A glutamate lying between two nearby prolines in a helix marked this site on the target, a DUF2399 domain-containing protein from Bacillaceae. The binder was an antibody Fv. All structures and changes in binding described here were computed predictions, and none was checked by experiment.

Target sequence: MDMLVKEGCTLYYSGDLDPEGISMAERLLHRYPGQAKLWKMDIESYYKSISDVELTDERLSKLESITTPELQPVVEEMKKKKRAGYQEALV

Starting Fv: VH: QVQLVQSGAEVKKPGASVKVSCKAFGYTFTEYGIHWVRQAPGQGLEWVGWIYPKYGYTRYAQKFQGRVTMTRDTSISTAYMELSRLRSDDTAVYYCARVLNPYTPAFGSWGQGTMVTVSS VL: DIQMTQSPSSVSASVGDRVTIACQASQYIWGFLNWYQQRPGKAPQLLIYAASNLQSGVPSRFSGSGSGTDFTLTINSLQPEDFATYYCQQTKSYPLTFGGGTKLEIK

The predicted pose of the binder on its target:
Amino acid sequence: MDMLVKEGCTLYYSGDLDPEGISMAERLLHRYPGQAKLWKMDIESYYKSISDVELTDERLSKLESITTPELQPVVEEMKKKKRAGYQEALV
Amino acid sequence: QVQLVQSGAEVKKPGASVKVSCKAFGYTFTEYGIHWVRQAPGQGLEWVGWIYPKYGYTRYAQKFQGRVTMTRDTSISTAYMELSRLRSDDTAVYYCARVLNPYTPAFGSWGQGTMVTVSS
Amino acid sequence: DIQMTQSPSSVSASVGDRVTIACQASQYIWGFLNWYQQRPGKAPQLLIYAASNLQSGVPSRFSGSGSGTDFTLTINSLQPEDFATYYCQQTKSYPLTFGGGTKLEIK
């Protein structure tokens, strides 16, 4: 579940903590440099949102193309845990 | 007013190790990734790897994997790069650089560079 | 690895000229491309990030364009301080890689 919230001149993005959500977050940050920020996609949010959904090696391989600095802690932990996190768990 | 100040020039023999420091000023050290880039004399720029100081996460270019270690000491806002088993083709200026912001791996601030000379 | 090919490797130009430097990626990188300037004996400095965004403090005579695999740095009305080496850099995937550089020399 993705959320895009405008707060003044800043766009806040929150998506599911899986390889596809992380890839979308990176593309948004690159599309709106200096204007877009992430929301509830940090490593603390990942730990709180971890599910029993196991990620296949194919899906995990998508994380190798992520170079966004702030996403790296989540990327590395997700490669270790091999589990998706879902935003609805963060209430 | 972001400033990165690197340690001084080093002369090493083949087989030795070198540890270059990069002290950060003017910002919250833990919030921005530090990258290391080298430049052999008369040559272009080569990415070595990076560290995220807050968490200590590192990523290295494959050609340096097993020979490079990047660390930091957050109490003194300093990043380190250690390169072992030095060869003559490791002779280069080694730069540290800070990312522009937490979201963009563009190098907005650079250290002055550290010349490392490897000769017998 | 993504290879970055810059052209030309060197260019001679006069103050006031318009100069265009090209950078080509071996794979699709969307707009994940930066440009740096390096003056002799100095560290590189960021000019352009994310293909077309001018870094703070960089003169407006610098501009970047392109997406996908083909990118261009343009310098309008060349100034004496612009004689330097220019590097592109992709940030789409690790290892981060630089182009071979373009040396801009005074004619």

H: and L: mark the antibody's heavy and light chains, and residues without a prefix belong to the target. Numbering is sequential along each chain. Each variant was made from the baseline, meaning the best design up to that point, and its mutations were dropped unless it became the new baseline.

The first variant changed two CDR-L3 residues, L:Thr91 to Val and L:Tyr94 to Leu. The threonine's backbone had hydrogen-bonded to Thr67, and the tyrosine had rested against Thr67 and Gln72. The pair scored far below the starting design. No reliable complex could be modelled, so neither mutation could be singled out, though leucine may have been a poor substitute for a flat ring.

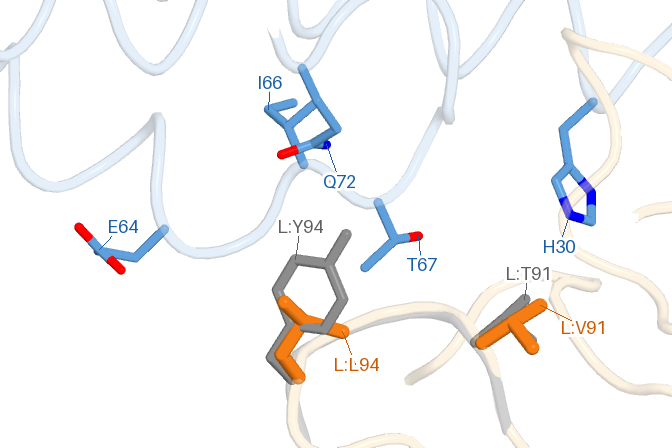
L:Thr91 to Val and L:Tyr94 to Leu, overlaid on the earlier pose near Thr67 and Gln72, with old side chains gray, new ones orange and target residues blue. In every panel, a dashed line is a polar contact in that particular model; the discussion ignores those that don't recur across predictions.

In CDR-H3, H:Thr104 to Tyr enlarged a residue that had only grazed Pro69. This was predicted to diminish binding. The antibody's placement became uncertain, leaving no contacts to explain the loss.

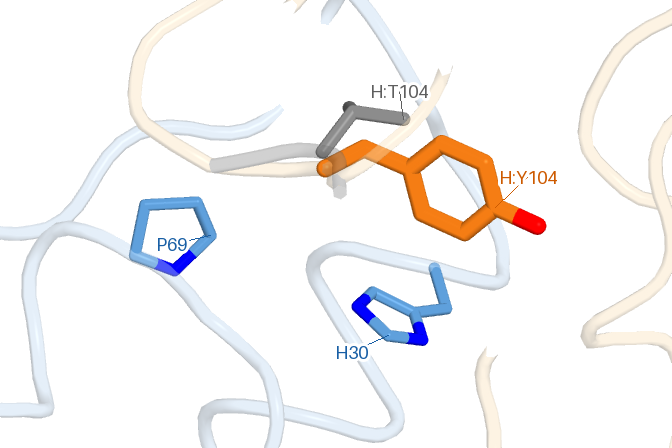
H:Thr104 to Tyr, beside His30 and Pro69.

H:Tyr52 to His altered a CDR-H2 ring that had lain against Pro73. The variant scored above the starting design and became the baseline. Histidine kept the proline contact and added a hydrogen bond to Glu70, while H:Tyr103 gained one to the backbone of Leu38. The smaller ring probably put a donor within reach of the glutamate while still covering the proline.

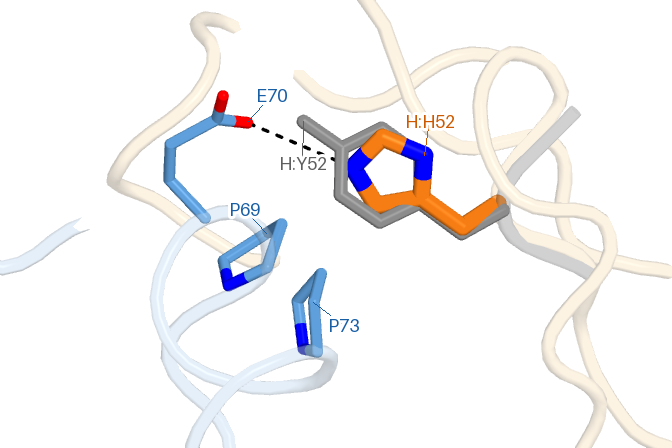
H:Tyr52 to His, with Pro69, Glu70 and Pro73.

H:Tyr103 to Arg was then combined with L:Tyr94 to Leu. The heavy-chain tyrosine had touched Leu29, Lys37, Leu38, Thr68 and Glu70, and the light-chain one Thr67 and Gln72. Predicted binding fell sharply, and the model gave no dependable pose. Arginine may have been unwelcome near Leu29 and the positive Lys37, but L:Leu94 had also appeared in the earlier large loss.

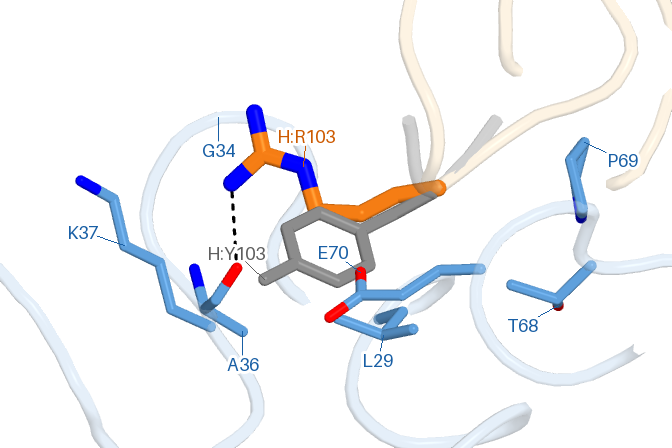
H:Tyr103 to Arg, among Leu29, Lys37, Thr68 and Glu70.

Another variant paired H:Pro105 to Val with L:Trp30 to Tyr. The proline had sat against Thr67 and Pro69, and the CDR-L1 tryptophan against Arg27. It scored level with the baseline. Valine kept only Pro69, and tyrosine stayed on Arg27, which L:Phe32 now also reached. Some heavy-chain packing against Pro73, Ile43 and Lys37 was lost. Both replacements apparently preserved enough of the original character, one compact and nonpolar, the other aromatic.

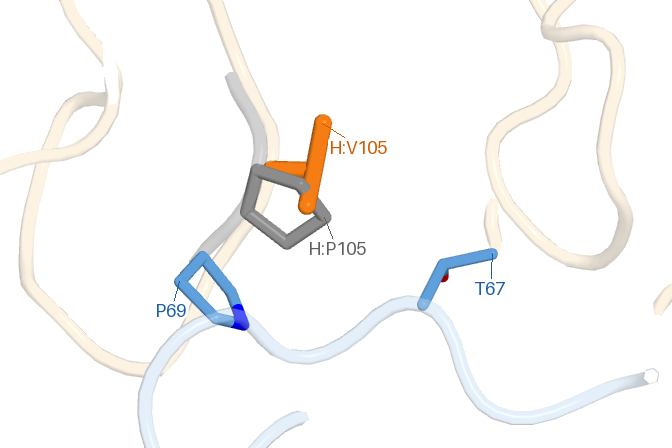
H:Pro105 to Val, next to Thr67 and Pro69.

L:Phe32 to Thr came with L:Thr91 to Asn. The CDR-L1 phenylalanine had covered Glu26 and His30, while L:Thr91 had made its backbone bond to Thr67. Together they were predicted to diminish binding greatly, and the Fv could not be placed with confidence. Threonine probably could not span the surface that the ring had covered, though the asparagine might equally have disturbed CDR-L3.

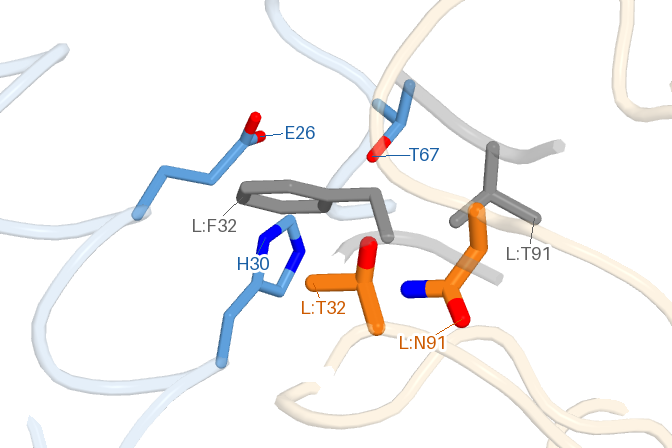
L:Phe32 to Thr and L:Thr91 to Asn, with Glu26, His30 and Thr67.

H:His52 to Phe and L:Trp30 to Arg were tried together. The histidine had engaged Glu70 and Pro73, and the tryptophan Arg27. The result scored below the baseline. Phenylalanine still met Pro73 but could not hydrogen-bond to Glu70, and the new arginine sat close to Arg27. The missing bond, repulsion between positive charges, or both could have been responsible.

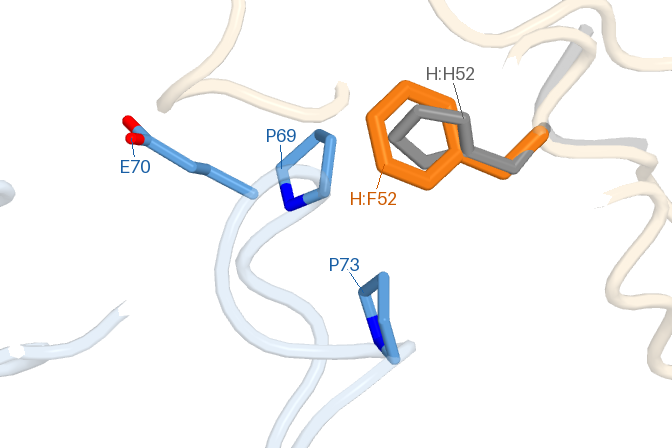
H:His52 to Phe, near Pro69, Glu70 and Pro73.

H:Tyr103 to Trp replaced the CDR-H3 ring that had contacted Leu29, Lys37, Leu38, Thr68 and Glu70 and bonded to the Leu38 backbone. It was predicted to boost binding and was carried into the baseline. Tryptophan settled against Leu29 and Gly34 without that bond. Elsewhere, H:Tyr57 gained a hydrogen bond to Glu77 and L:Ser93 met Ser65, while H:Trp50 left Pro69 and L:Tyr49 left Pro33. A broad indole may have suited the surface left open by glycine, although the surrounding shifts could also have contributed.

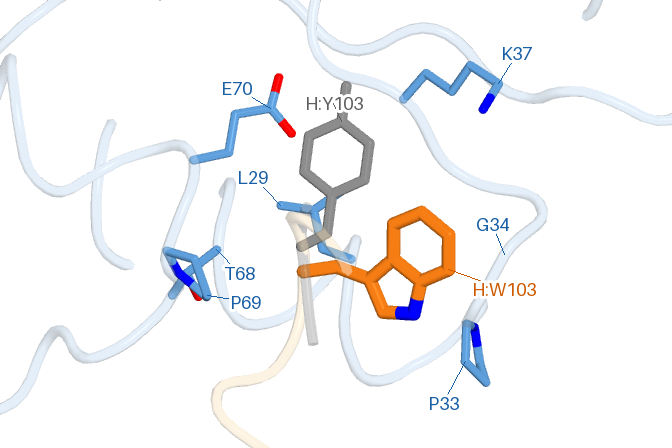
H:Tyr103 to Trp, with Leu29, Pro33, Gly34, Lys37 and Glu70.

In CDR-H2, H:Trp50 to Ser removed a large ring that had leaned on Gln72. Predicted binding was essentially unchanged. Serine made no lasting contact with the target, which suggested that the tryptophan's contact had been worth little in this baseline.

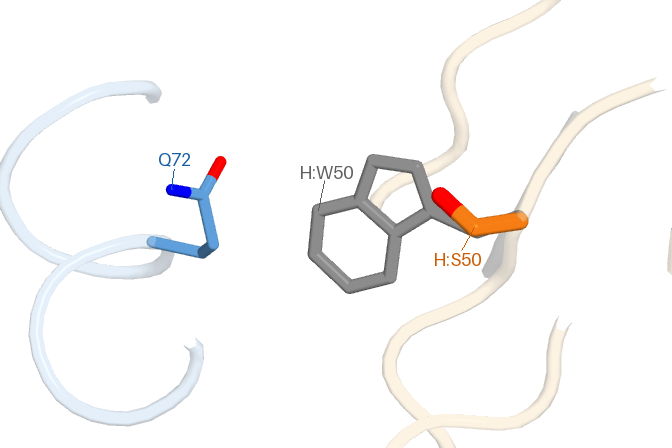
H:Trp50 to Ser, with Gln72.

On the light chain, L:Trp30 to Asp was combined with L:Tyr94 to Phe. By now the tryptophan only brushed Arg27, while the tyrosine still lay on Thr67 and Gln72. This variant scored above the baseline and replaced it. Phenylalanine kept both contacts, aspartate had no persistent partner, and L:Lys92 lost a salt bridge to Glu26 and a hydrogen bond to the Ser65 backbone. The contacts did not explain the gain. Longer-range attraction between the aspartate and Arg27 was one possibility.

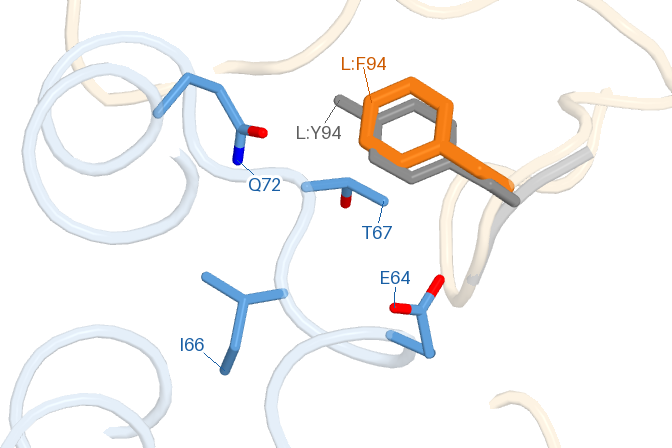
L:Tyr94 to Phe, beside Glu64, Ile66, Thr67 and Gln72.

H:Pro102 to Arg and H:Trp103 to Tyr changed neighbours in CDR-H3. The proline had shared a backbone-to-backbone hydrogen bond with Glu70, and the tryptophan had covered Leu29, Pro33 and Gly34. The combination scored about the same as the baseline. Arginine retained the backbone bond and added packing and a salt bridge with Glu70. Tyrosine returned to Leu29, Lys37, Leu38 and Glu70, again bonding to the Leu38 backbone. The new charge pair may have offset the loss of the indole.

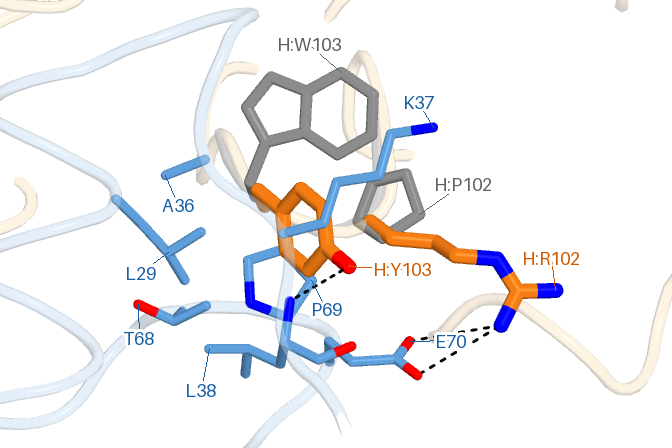
H:Pro102 to Arg and H:Trp103 to Tyr, with Leu29, Lys37, Leu38 and Glu70.

H:Thr104 to Trp revisited the residue at the fringe of Pro69. It was predicted neither to boost nor to diminish binding. The new ring reached His30, as did a hydrogen bond from the H:Trp103 backbone, but H:Trp103 lost Leu29 and L:Phe32 lost Glu26. This looked like an even trade. Since tryptophan was tolerated, bulk alone could not explain the earlier result with tyrosine.

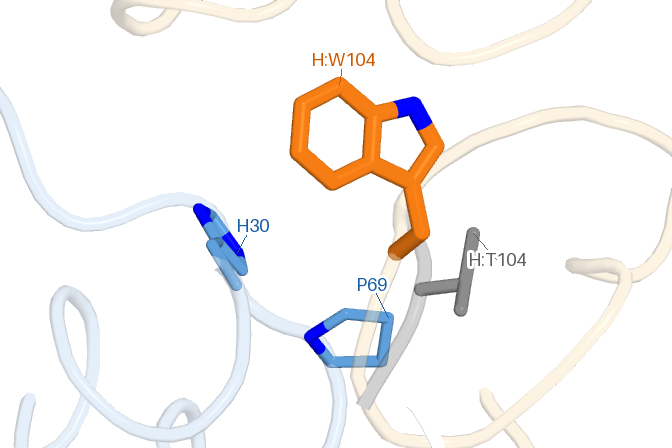
H:Thr104 to Trp, near His30 and Pro69.

H:Trp103 to Tyr was also made alone, removing the indole from Leu29, Pro33 and Gly34. It scored below the baseline. Tyrosine touched Leu29, Lys37, Leu38 and Glu70, and L:Leu96 picked up Thr67. The result supported a preference for tryptophan on the Pro33 and Gly34 loop, and implied that H:Arg102 had compensated when it accompanied this mutation.

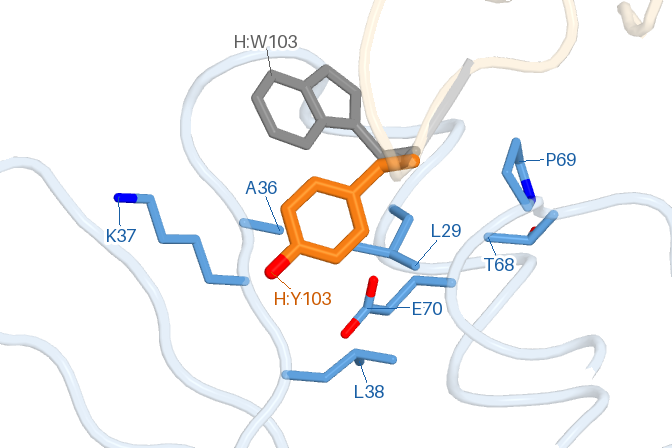
H:Trp103 to Tyr, among Leu29, Lys37, Leu38 and Glu70.

A CDR-H2 variant joined H:Trp50 to Met with H:Tyr55 to Arg. The tryptophan had contacted Gln72, and the tyrosine had lain across Ile43 and Pro73. A large drop in binding was predicted, with no trustworthy pose. The earlier tolerance of H:Ser50 made the arginine the likelier cause, though this pair alone could not establish that.

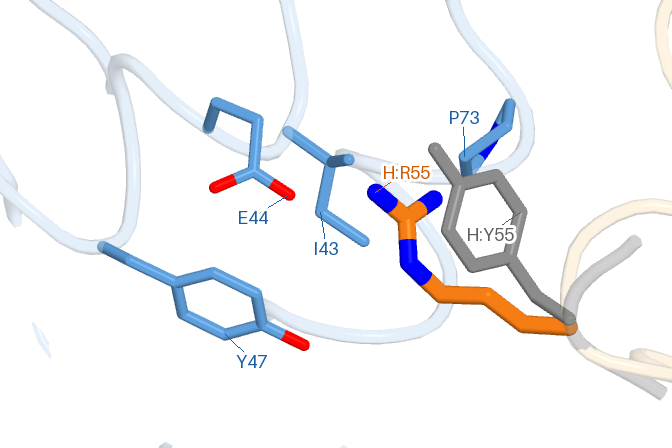
H:Tyr55 to Arg, overlaid on the earlier pose near Ile43, Glu44, Tyr47 and Pro73.

L:Phe94 to Tyr restored the hydroxyl to the ring resting on Thr67 and Gln72. The variant scored on a par with the baseline. Tyrosine held both contacts and added a hydrogen bond to Gln72, which perhaps only repaid the cost of taking those polar groups out of water. With the two rings roughly equivalent, L:Asp30 became the likelier source of the earlier paired gain.

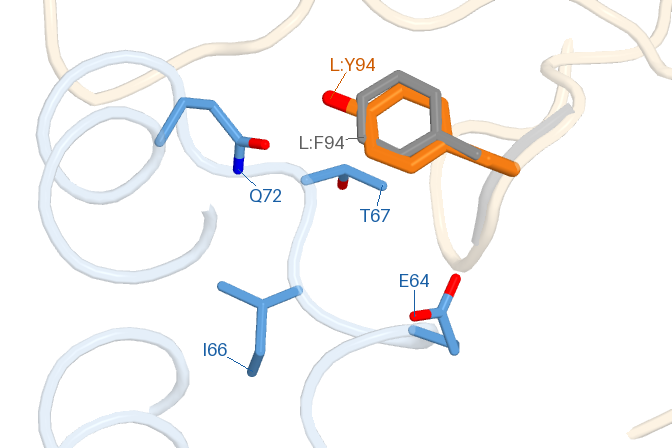
L:Phe94 to Tyr, with Glu64, Ile66, Thr67 and Gln72.

H:Tyr55 to Arg, by itself, exchanged the ring on Ile43 and Pro73 for a flexible, charged side chain. It scored far below the baseline, and no convincing complex emerged. This mutation was therefore enough for a large predicted loss without H:Met50. The nonpolar patch probably needed a ring over it and offered little to a guanidinium group.

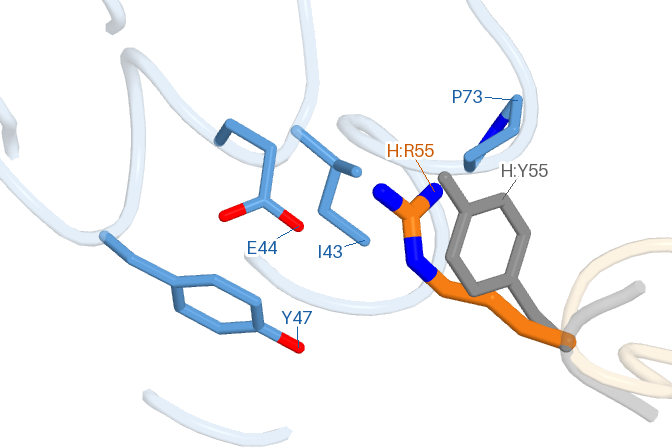
H:Tyr55 to Arg, superimposed on the earlier pose with Ile43, Glu44, Tyr47 and Pro73.

Nearby in CDR-H2, H:Tyr57 to Leu changed a residue that had spanned Ile43, Pro73, Glu76 and Glu77 and hydrogen-bonded to Glu77. The mutation was predicted to diminish binding. Leucine kept only Pro73 and Glu76, while the L:Phe32 backbone gained a bond to His30. The shorter side chain apparently lacked both the reach and the polar tip that suited this mixed surface.

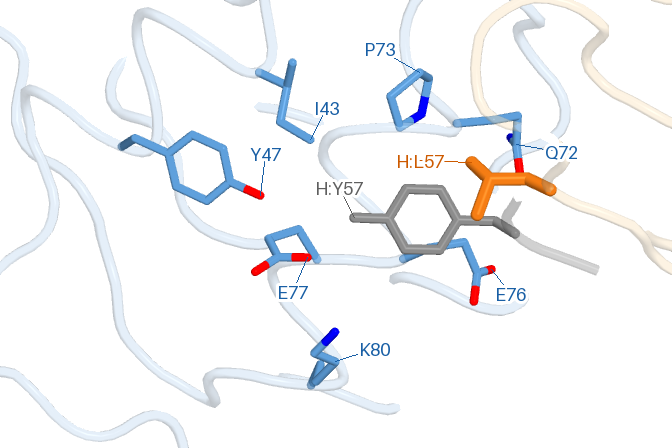
H:Tyr57 to Leu, against Ile43, Pro73, Glu76 and Glu77.

H:Pro105 to Gly was paired with L:Lys92 to Tyr. The proline had nestled against Thr67 and Pro69, whereas the CDR-L3 lysine had only skimmed Ser65, Ile66 and Thr67. This variant scored below the baseline. Glycine scarcely reached Pro69, and tyrosine made only glancing contact with Ser65 and Thr67. Lost packing and a looser CDR-H3 were plausible causes, but the mutations were not separated.

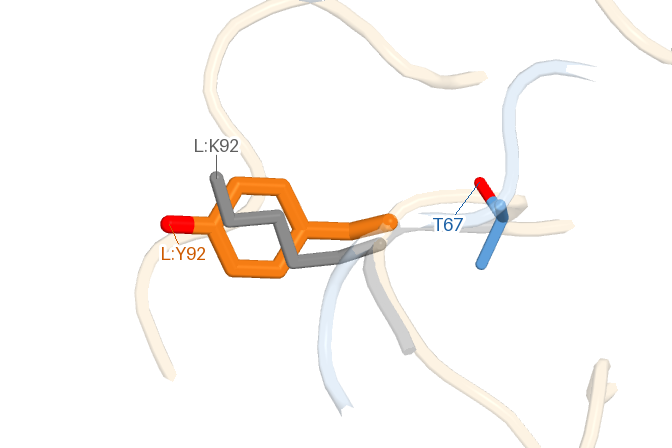
L:Lys92 to Tyr, near Thr67.

The best design overall carried H:Tyr52 to His, H:Tyr103 to Trp, L:Trp30 to Asp and L:Tyr94 to Phe. It scored far above the starting Fv, and its interface was modelled with confidence.

Final Fv: VH: QVQLVQSGAEVKKPGASVKVSCKAFGYTFTEYGIHWVRQAPGQGLEWVGWIHPKYGYTRYAQKFQGRVTMTRDTSISTAYMELSRLRSDDTAVYYCARVLNPWTPAFGSWGQGTMVTVSS VL: DIQMTQSPSSVSASVGDRVTIACQASQYIDGFLNWYQQRPGKAPQLLIYAASNLQSGVPSRFSGSGSGTDFTLTINSLQPEDFATYYCQQTKSFPLTFGGGTKLEIK

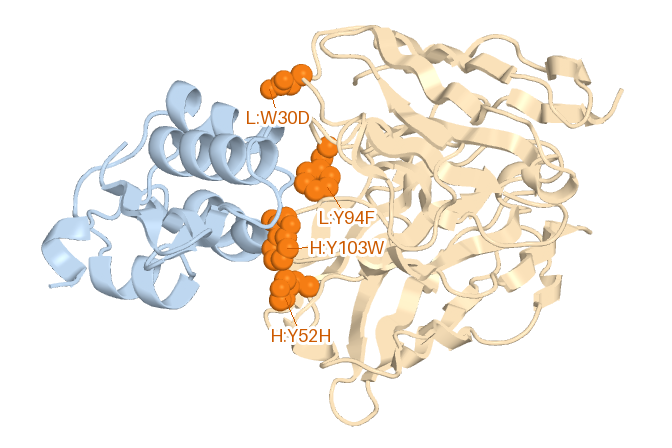
The whole final complex, with the target pale blue, the binder pale orange and side chains that differ from the start as orange spheres.

Taken together, the predictions favored a binder that covered the target from Thr67 to Glu77 with rings and well-placed hydrogen bonds. Around Pro73 and Ile43, that meant H:Tyr55 and H:Tyr57, the latter also bonding to Glu77. H:His52 supplied a small polar ring, although its bond to Glu70 did not persist in the final model. On the neighbouring patch of Leu29, Pro33 and Gly34, the broad H:Trp103 was preferred to tyrosine in both directions of the swap.

Evidence from paired mutations favored keeping the aromatic L:Phe32 on Glu26 and His30, either L:Phe94 or L:Tyr94 on Thr67 and Gln72, and a compact nonpolar residue such as H:Pro105 on Pro69. It also favored L:Thr91, whose backbone bonded to Thr67, and the acidic L:Asp30. The final model included the H:Pro102 backbone bond to Glu70, H:Val99 against Pro69, and salt bridges from H:Arg59 to Glu64 and Glu76, though no variant isolated the worth of those contacts.

The clearest thing to avoid was H:Arg55, followed by H:Leu57 and H:Tyr104. Variants that removed the ring from L:Phe32, L:Tyr94 or H:Tyr103, or introduced L:Arg30 or H:Gly105, were also disfavored, though always alongside another mutation. H:Ser50 and H:Trp104 were tolerated, and an added contact or hydrogen bond did not by itself mean better predicted binding.